# Reading a nanobody's interface with an ArsR family regulator

The starting design is a 124-residue nanobody, modelled with its three CDR loops and part of its framework against an ArsR family transcriptional regulator from Halobacteria.

Starting design: AVQLQASGGGFVQPGGSLRLSCAASGFTFDTYADGWFRQAPGKEREFVSYINVRRGSRYYADSVKGRFTISRDNSKNTVYLQMNSLRAEDTATYYCAKLVLEDRYNPASYKLYWGQGTQVTVSS

Target: MRKSADWMTIWDDRILEIMSAEGPTSPTPLSKHEYVDIGKSGVSKRLNRMKDHGLVQELGNGVYSITPAGESYLEGELDAKSIEEGSEAENGDENAHV

Predicted complex (target, then binder):
């Protein structure tokens, strides 16, 4: 069973499921996906919130991928409440990401 | 020290082919995913292709879909980009990247490592 945080919505789970199954994507195709019933700006807000909690990684050009933390969340192996807000998987920036 | 080395760039005519490779050394933990990116002068870096190591799933930007193929050799931790039917708009510096788990006990401790770029120039 997944261990969601209070900031999360059902759209986060659906976005993560799509990304886990289909790979990296961006707000526009996600907003048109049959399992996602929010618009492009809503999807962008969800992706940014999940990025701040380390569940997705921004690759550039508006493209995001699911992270191992996001995969572990989907499998019920990670408590989303336990992830530090503001965590980032950026190359060589800070020790806080280690 | 961790190192990524992209190679295989060069000059090619439209319609031609090139194969890029990205060799990795110094990594002590498993690669989660590999990616190819490119940047033309005066433009932002753009996503090209991605491969998830465990699942083997591959993803391509719409602009290269059907022309480029990503693959990897797991025994060498090396990723490849086969580029066919090259066009002038594919001219860019190509970069490889690896998403790596550095603390196997903390799935949130991922890092994205970038390689040195290799130039691809498609011109008549």
């Amino acid at each position: 069973m997944r261990k969601s945080a209070d900031w999360m919505t059902i759209w986060d789970d659906r976005i993560l499921e799509i990304m886990s199954a289909e790979g990296p994507t961006s707000p526009t195709p996600l907003s048109k996906h049959e399992y996602v019933d929010i618009g492009k700006s809503g999807v962008s807000k969800r992706l940014n919130r999940m990025k701040d909690h380390g569940l997705v990684q921004e690759l550039g050009n508006g493209v995001y991928s699911i992270t191992p933390a996001g995969e572990s969340y989907l499998e019920g192996e990670l408590d989303a409440k336990s992830i530090e807000e503001g965590s980032e998987a950026e190359n060589g920036d800070e020790n806080a990401h280690v | 020290a961790v190192q990524l080395q992209a190679s295989g760039g060069g000059f090619v005519q439209p319609g031609g082919s090139l194969r890029l490779s990205c060799a990795a050394s110094g990594f002590t933990f498993d690669t989660y995913a590999d990616g190819w990116f490119r940047q033309a002068p005066g433009k932002e870096r753009e996503f090209v292709s991605y491969i998830n190591v465990r699942r083997g799933s591959r993803y391509y930007a719409d602009s290269v879909k059907g022309r480029f193929t990503i693959s990897r050799d797991n025994s060498k931790n090396t990723v490849y980009l086969q580029m066919n039917s090259l066009r002038a708009e594919d001219t860019a510096t190509y970069y490889c990247a690896k998403l790596v788990l550095e603390d196997r006990y903390n799935p949130a401790s991922y890092k994205l490592y970038w390689g040195q770029g290799t130039q691809v120039t498609v011109s008549s």

Residues are numbered sequentially along each chain, without an antibody numbering scheme. In CDR1, Tyr32 lies against the target's Thr67, Pro68 and Glu71, where a helix begins, and Pro107 and Tyr110 of CDR3 also meet that Pro68. From CDR2, Tyr50 and Tyr59 cover the target's Pro24, while Arg55 reaches its Ser20 and Glu71. Framework residues Phe37 and Phe47 rest on target Leu59.

All structures and effects here come from a structure prediction model and its scoring of the interface, and none is confirmed by experiment. Each mutant is made from, and compared with, the best design so far, called the parent sequence.

## The CDR2 face and its neighbors

Problem: Tyr59 in CDR2 rests on Pro24 in a target loop. What does Y59E do?

Solution: It is predicted to impair binding, so the parent sequence stays. Glu59 still touches the proline, but the nanobody shifts. A charged, flexible side chain probably covers this nonpolar spot less well than an aromatic ring.

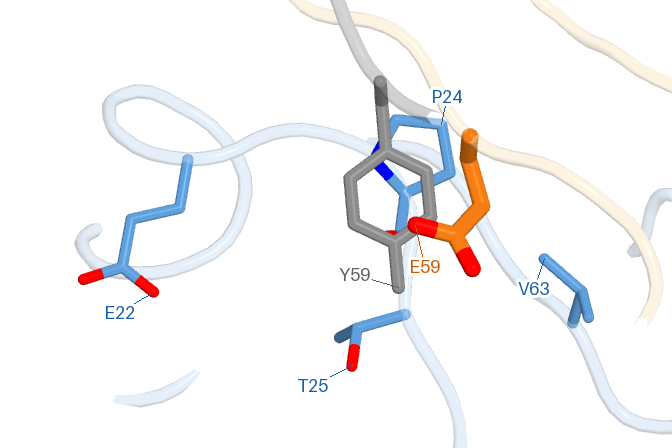
Y59E beside target Glu22, Pro24, Thr25 and Val63, with the old side chain gray, the new one orange and target residues blue. Only one of the repeated predictions is pictured each time, with dashes for its possible hydrogen bonds; the description keeps to bonds found in a majority of the models.

Problem: The binder's Tyr32 contacts target Thr67, Pro68 and Glu71, hydrogen-bonding to the last, and its Tyr59 meets target Pro24. How does Y32F+Y59N fare?

Solution: The calculation finds little difference, and neither mutation is kept. Phe32 retains the packing without the hydrogen bond. Asn59 trades the proline for target Glu22 and Gly23, hydrogen-bonding to the Glu22 backbone. The mutations may each be neutral, or their effects may cancel.

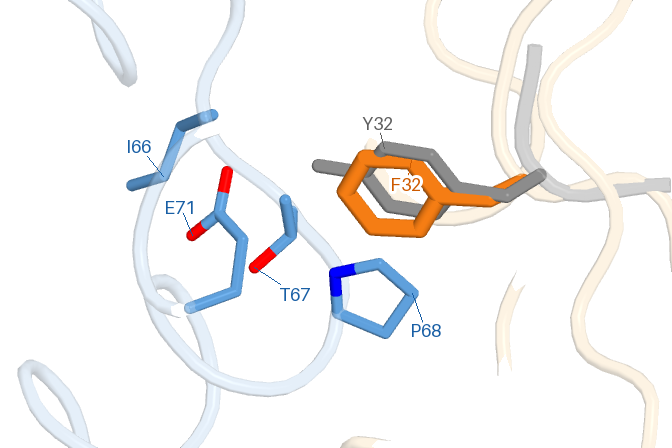
Y32F with target Ile66, Thr67, Pro68 and Glu71.

Problem: Tyr50 in CDR2 lies against target Pro24 and Ser65, while Leu112 in CDR3 only grazes target Gln57, Ala89 and Asn91. What follows from Y50A+L112N?

Solution: This mutant is far inferior by the score and is dropped. The model cannot place it reliably, so its contacts are unknown. Losing the large ring at position 50 is a plausible cause, although the polar replacement at 112 may contribute.

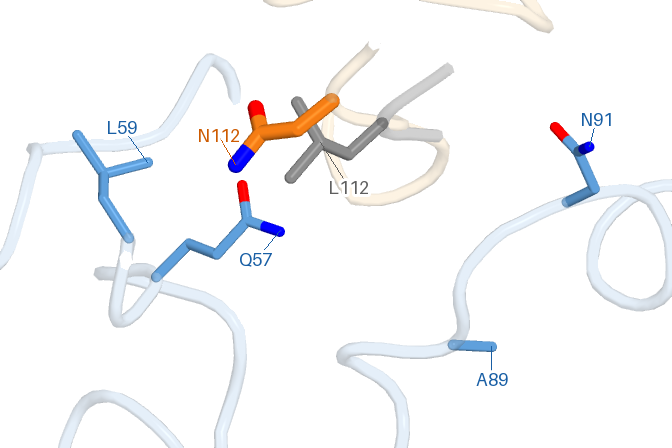
L112N with target Gln57, Leu59, Ala89 and Asn91.

Problem: Y59F+A108T removes the hydroxyl from the ring on target Pro24 and enlarges a CDR3 alanine that brushes target Ala69. How does it compare?

Solution: It is favored by the calculation and becomes the parent sequence. The nanobody shifts, Phe59 spreads across target Ala21, Glu22, Gly23 and Pro24, and framework Glu44 reaches target Asn61. Thr108 still makes only glancing contact. A closer fit of the ring to the loop seems the likelier explanation, but neither mutation is tested alone.

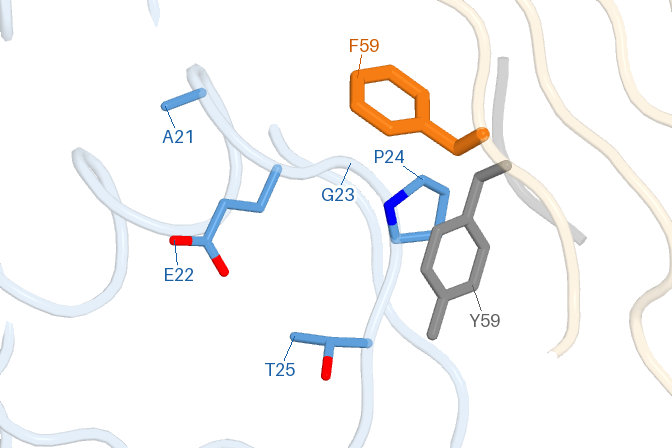
Y59F with the target stretch from Ala21 to Thr25.

Problem: The binder's Tyr50 now touches target Pro24, Leu59 and Ser65. What is the effect of Y50W?

Solution: The mutation is predicted to improve binding and is carried forward. Trp50 keeps the same partners, and its broader ring probably fills the space between the target's loop and strands more completely. In CDR3, Tyr110 and Lys111 gain contacts with target Ala89 and Gly92, respectively.

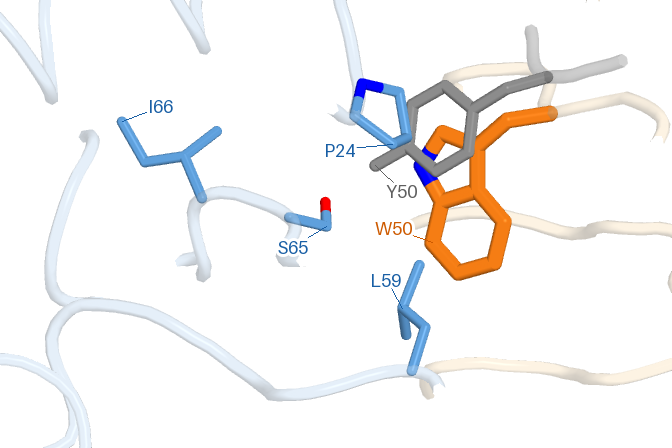
Y50W with target Pro24, Leu59, Ser65 and Ile66.

## CDR3 and the edge of CDR2

Problem: Tyr110 in CDR3 contacts target Gly54, Gln57, Thr67, Pro68 and Ala89, with a hydrogen bond to the Gly54 backbone. What happens with Y110A?

Solution: The mutant is superior by the score and takes over as the parent sequence. Ala110 touches only target Pro68, so the contacts do not explain the gain. Perhaps the tyrosine crowds the interface, since a residue can have many neighbors and still fit them poorly.

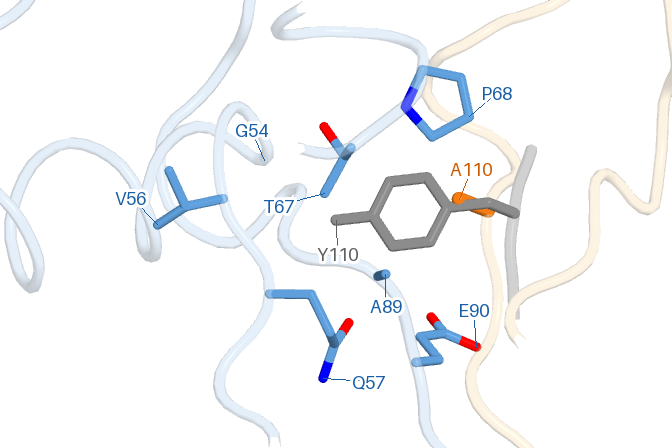
Y110A with target residues including Gly54, Gln57, Thr67, Pro68 and Ala89.

Problem: Arg58 in CDR2 has no consistent contact with the target. Does R58T matter?

Solution: It is predicted to be tolerated, with essentially no change, and is not adopted. Thr58 also finds no regular partner, which suggests that this side chain lies outside the interface.

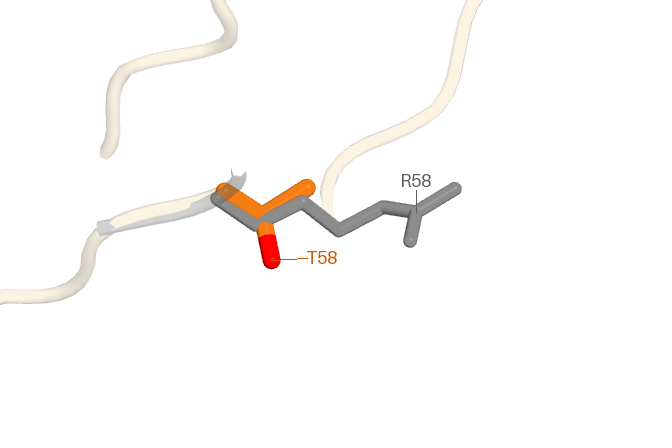
R58T, with no target residue near enough to be drawn.

## Around the target's Glu71 helix

Problem: The binder's Tyr32 still sits on target Thr67, Pro68 and Glu71, with its hydrogen bond to the glutamate, and Lys111 in CDR3 touches target Glu90. What does Y32R+K111L do?

Solution: The pair is disfavored by the calculation and left behind. The nanobody moves, Arg32 retains only target Pro68, and Leu111 has no lasting contact. No salt bridge forms between the new arginine and target Glu71. Lost ring packing may be responsible, as may the removal of a lysine beside an acidic residue.

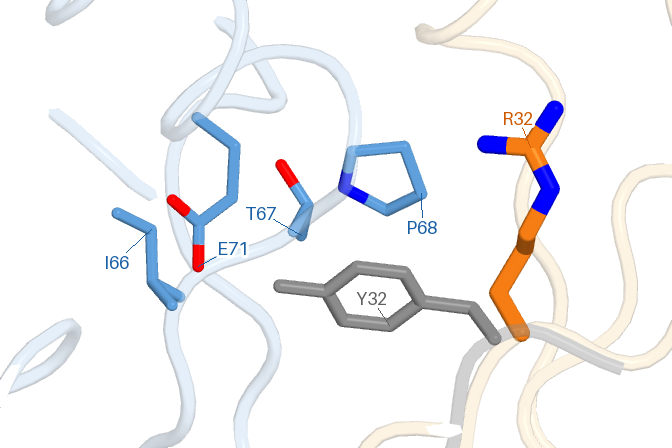
Y32R with target Ile66, Thr67, Pro68 and Glu71.

Problem: Y32F+V53L alters that same tyrosine, along with a CDR2 valine that has no regular target partner. How does this mutant fare?

Solution: It is a better predicted binder and the new parent sequence. Phe32 keeps the tyrosine's packing, and Leu53 stays off the target. Nearby, the binder's Asn52 now hydrogen-bonds to target Glu71, and its Arg54 lies against that glutamate and hydrogen-bonds to target Ser72. Removing the hydroxyl may free the glutamate for CDR2, or leucine may reshape that loop. Y32F brings no net gain alongside Y59N, and neither mutation here can take sole credit.

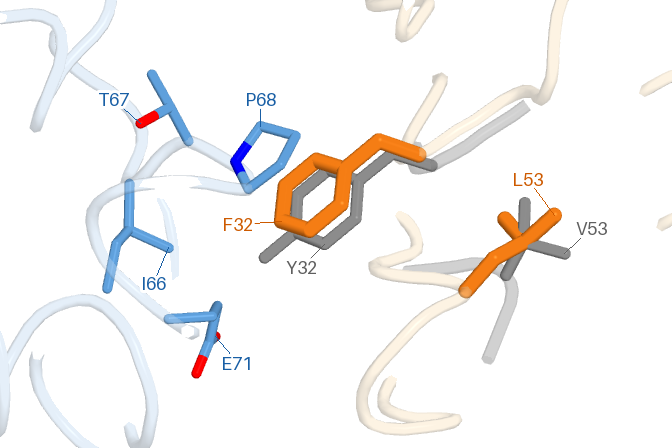
Y32F+V53L with target Ile66, Thr67, Pro68 and Glu71.

Problem: Arg54 in CDR2 now leans on target Glu71, hydrogen-bonds to the target's Ser72 and Pro68 backbone, and forms a salt bridge with its Glu75. What comes of R54I?

Solution: The change is predicted to be damaging, and arginine stays. Ile54 makes no stable contact, and the binder's Trp50 loses its packing against target Ser65. A short, nonpolar side chain cannot supply arginine's charge or hydrogen bonds, which likely accounts for the loss.

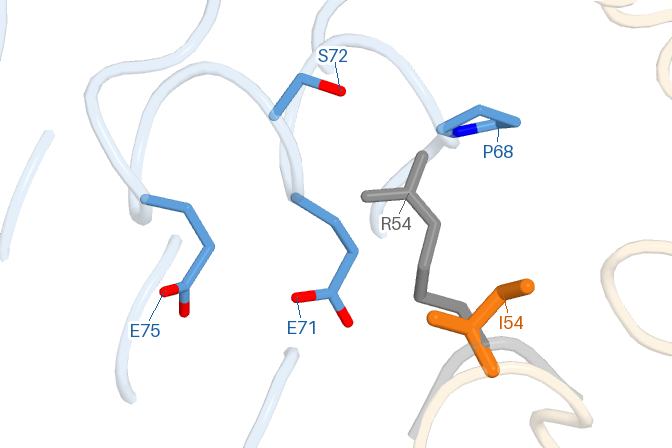
R54I with target Pro68, Glu71, Ser72 and Glu75.

Problem: In CDR2, Trp50 covers target Pro24, Leu59 and Ser65 and hydrogen-bonds to the serine. Arg55 of the same loop hydrogen-bonds to target Ser20 and lies against target Glu71 in a salt bridge. What does W50T+R55Q do?

Solution: It is predicted to impair binding severely and is discarded. Thr50 reaches only the proline, and Gln55 merely skims the arginine's former partners. The binder also loses Asn52's hydrogen bond and Arg54's packing at target Glu71, plus Leu99's contact with target Gln57. Lost bulk and lost charge may both loosen the interface, though their shares cannot be separated.

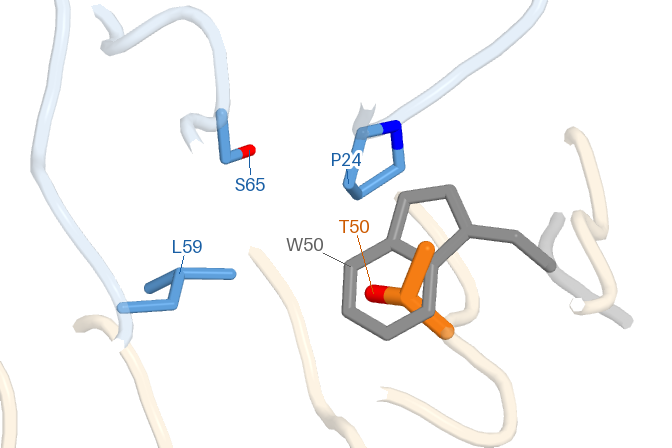
W50T with target Pro24, Leu59 and Ser65.

## The CDRs across strand, loop and helix

Problem: Leu99 in CDR3 touches Gln57 on a target strand. How does L99Y compare?

Solution: The calculation strongly disfavors it, so leucine remains. Tyr99 keeps that contact and adds target Thr67 and Pro68, but the binder's Trp50 loses its hydrogen bond to target Ser65. The larger ring may wedge into an occupied region and disturb the fit elsewhere.

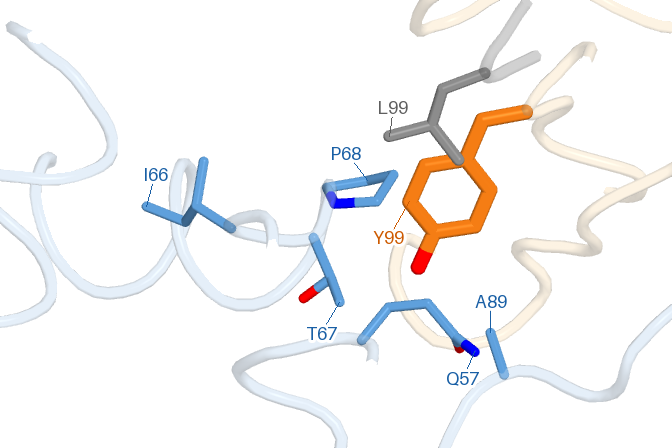
L99Y with target Gln57, Ile66, Thr67, Pro68 and Ala89.

Problem: The binder's Arg54 engages target Pro68, Glu71, Ser72 and Glu75, and its Phe59 spans target Ala21 through Pro24. What is the result of R54F+F59V?

Solution: A poorer predicted binder results, and the parent sequence stands. Phe54 touches only target Glu71, and Val59 only target Glu22 and Gly23, although the binder's Pro107 gains target Ser72. The missing polar bonds and the reduced coverage of the loop are both plausible costs.

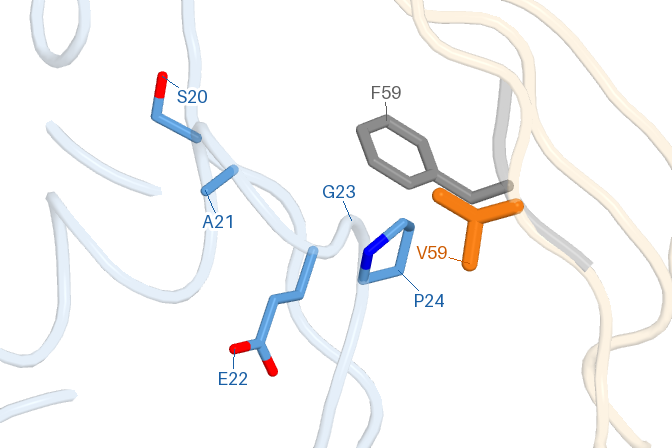
F59V with the target stretch from Ser20 to Pro24.

Problem: Pro107 in CDR3 nestles against target Pro68, Ala69 and Leu78, and its backbone hydrogen-bonds to that of Ala69. What does P107M change?

Solution: The two are about level by the score, and proline is retained. Met107 loses target Leu78 but preserves the other contacts, including the hydrogen bond. Backbone placement may matter more here than side-chain identity. Elsewhere, the binder's Tyr113 picks up target Asn95.

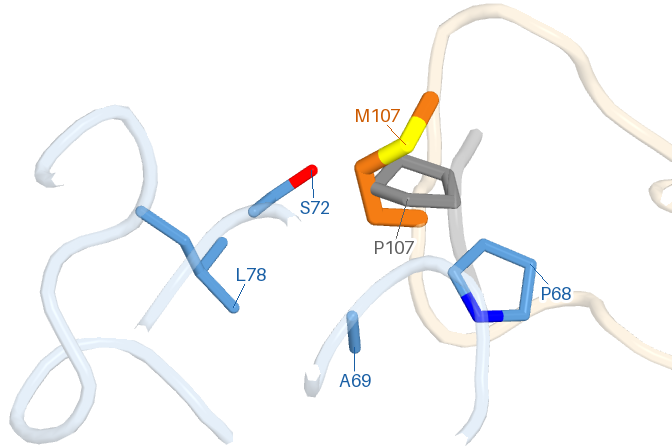
P107M with target Pro68, Ala69, Ser72 and Leu78.

Problem: R54L+L112F replaces the arginine bonded to target Pro68, Ser72 and Glu75, and a CDR3 leucine now resting on target Gln57 and Leu59. How does it fare?

Solution: It is inferior by the score and is not kept. Leu54 meets only target Glu71. Phe112 holds the leucine's contacts and adds backbone hydrogen bonds with target Glu90 and Gly92. The binder's Arg55 and Lys111 gain salt bridges to target Glu75 and Glu90, respectively, and its Trp114 reaches target Ala96. These additions apparently fail to offset the loss of Arg54, a reading consistent with R54I.

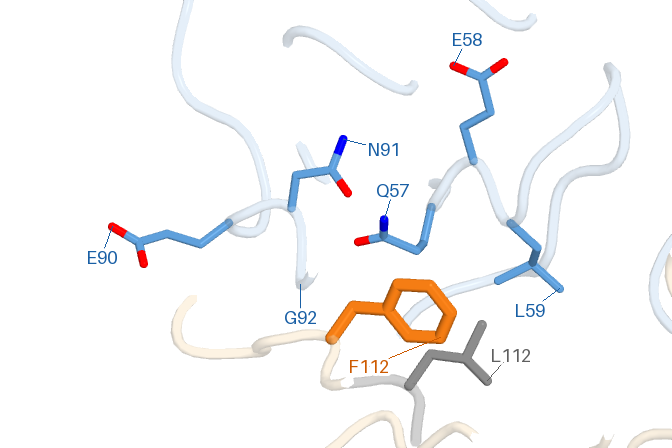
L112F with target residues including Gln57, Leu59, Glu90 and Gly92.

Problem: Phe32 in CDR1 lies over target Thr67, Pro68 and Glu71. What is the effect of F32Q?

Solution: The mutation is predicted to impair binding, so phenylalanine stays. Gln32 touches only target Pro68, and the backbone hydrogen bond between binder Pro107 and target Ala69 disappears. As Y32R+K111L also suggests, a flat ring probably suits the start of this helix better than a flexible polar chain.

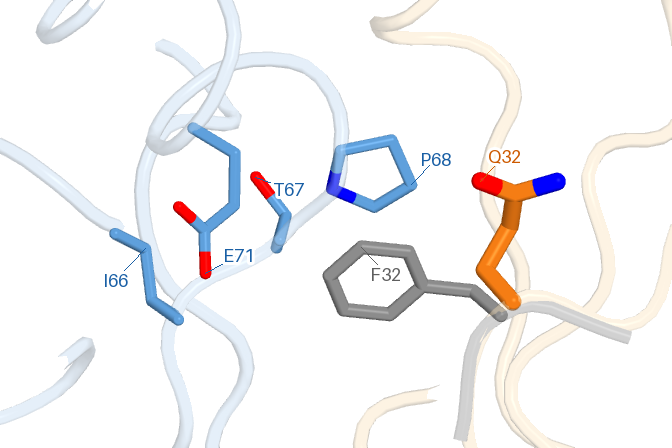
F32Q with target Ile66, Thr67, Pro68 and Glu71.

## The whole interface

The best design is the parent sequence established by Y32F+V53L. It carries Y32F+Y50W+V53L+Y59F+A108T+Y110A, is far superior to the start by the score, and has a confidently predicted interface.

Best design: AVQLQASGGGFVQPGGSLRLSCAASGFTFDTFADGWFRQAPGKEREFVSWINLRRGSRFYADSVKGRFTISRDNSKNTVYLQMNSLRAEDTATYYCAKLVLEDRYNPTSAKLYWGQGTQVTVSS

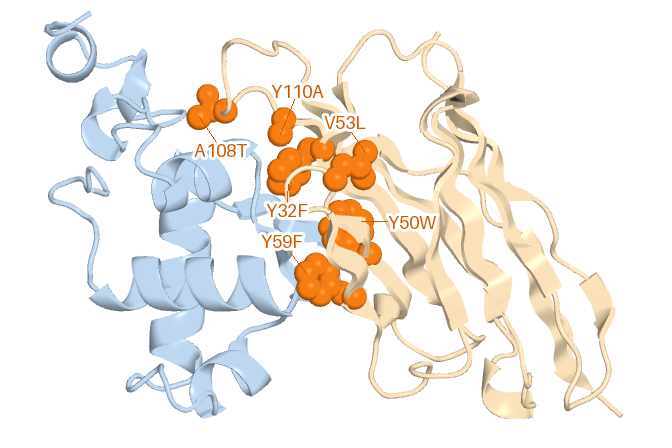
The final complex, with the target pale blue, the binder pale orange and side chains that differ from the start as orange spheres.

Against this target, the predictions favor aromatic rings at binder positions 32, 50 and 59: phenylalanine on the target's Thr67, Pro68 and Glu71, tryptophan across its Pro24, Leu59 and Ser65, and phenylalanine along its Ala21 to Pro24. They also favor positive, hydrogen-bonding side chains facing the target's acidic Glu71 and Glu75. The evidence is clearest for the binder's Arg54, with Arg55 and Asn52 completing the modelled network.

In CDR3, the predictions prefer modest size, with leucine at 99 and alanine at 110 each outperforming tyrosine. Binder positions 58 and 107 tolerate the replacements tried. The changes to avoid, by these calculations, are small residues at 50, flexible polar ones at 32, glutamate at 59, nonpolar ones at 54, and tyrosine at 99 or 110, even though it touches more of the target.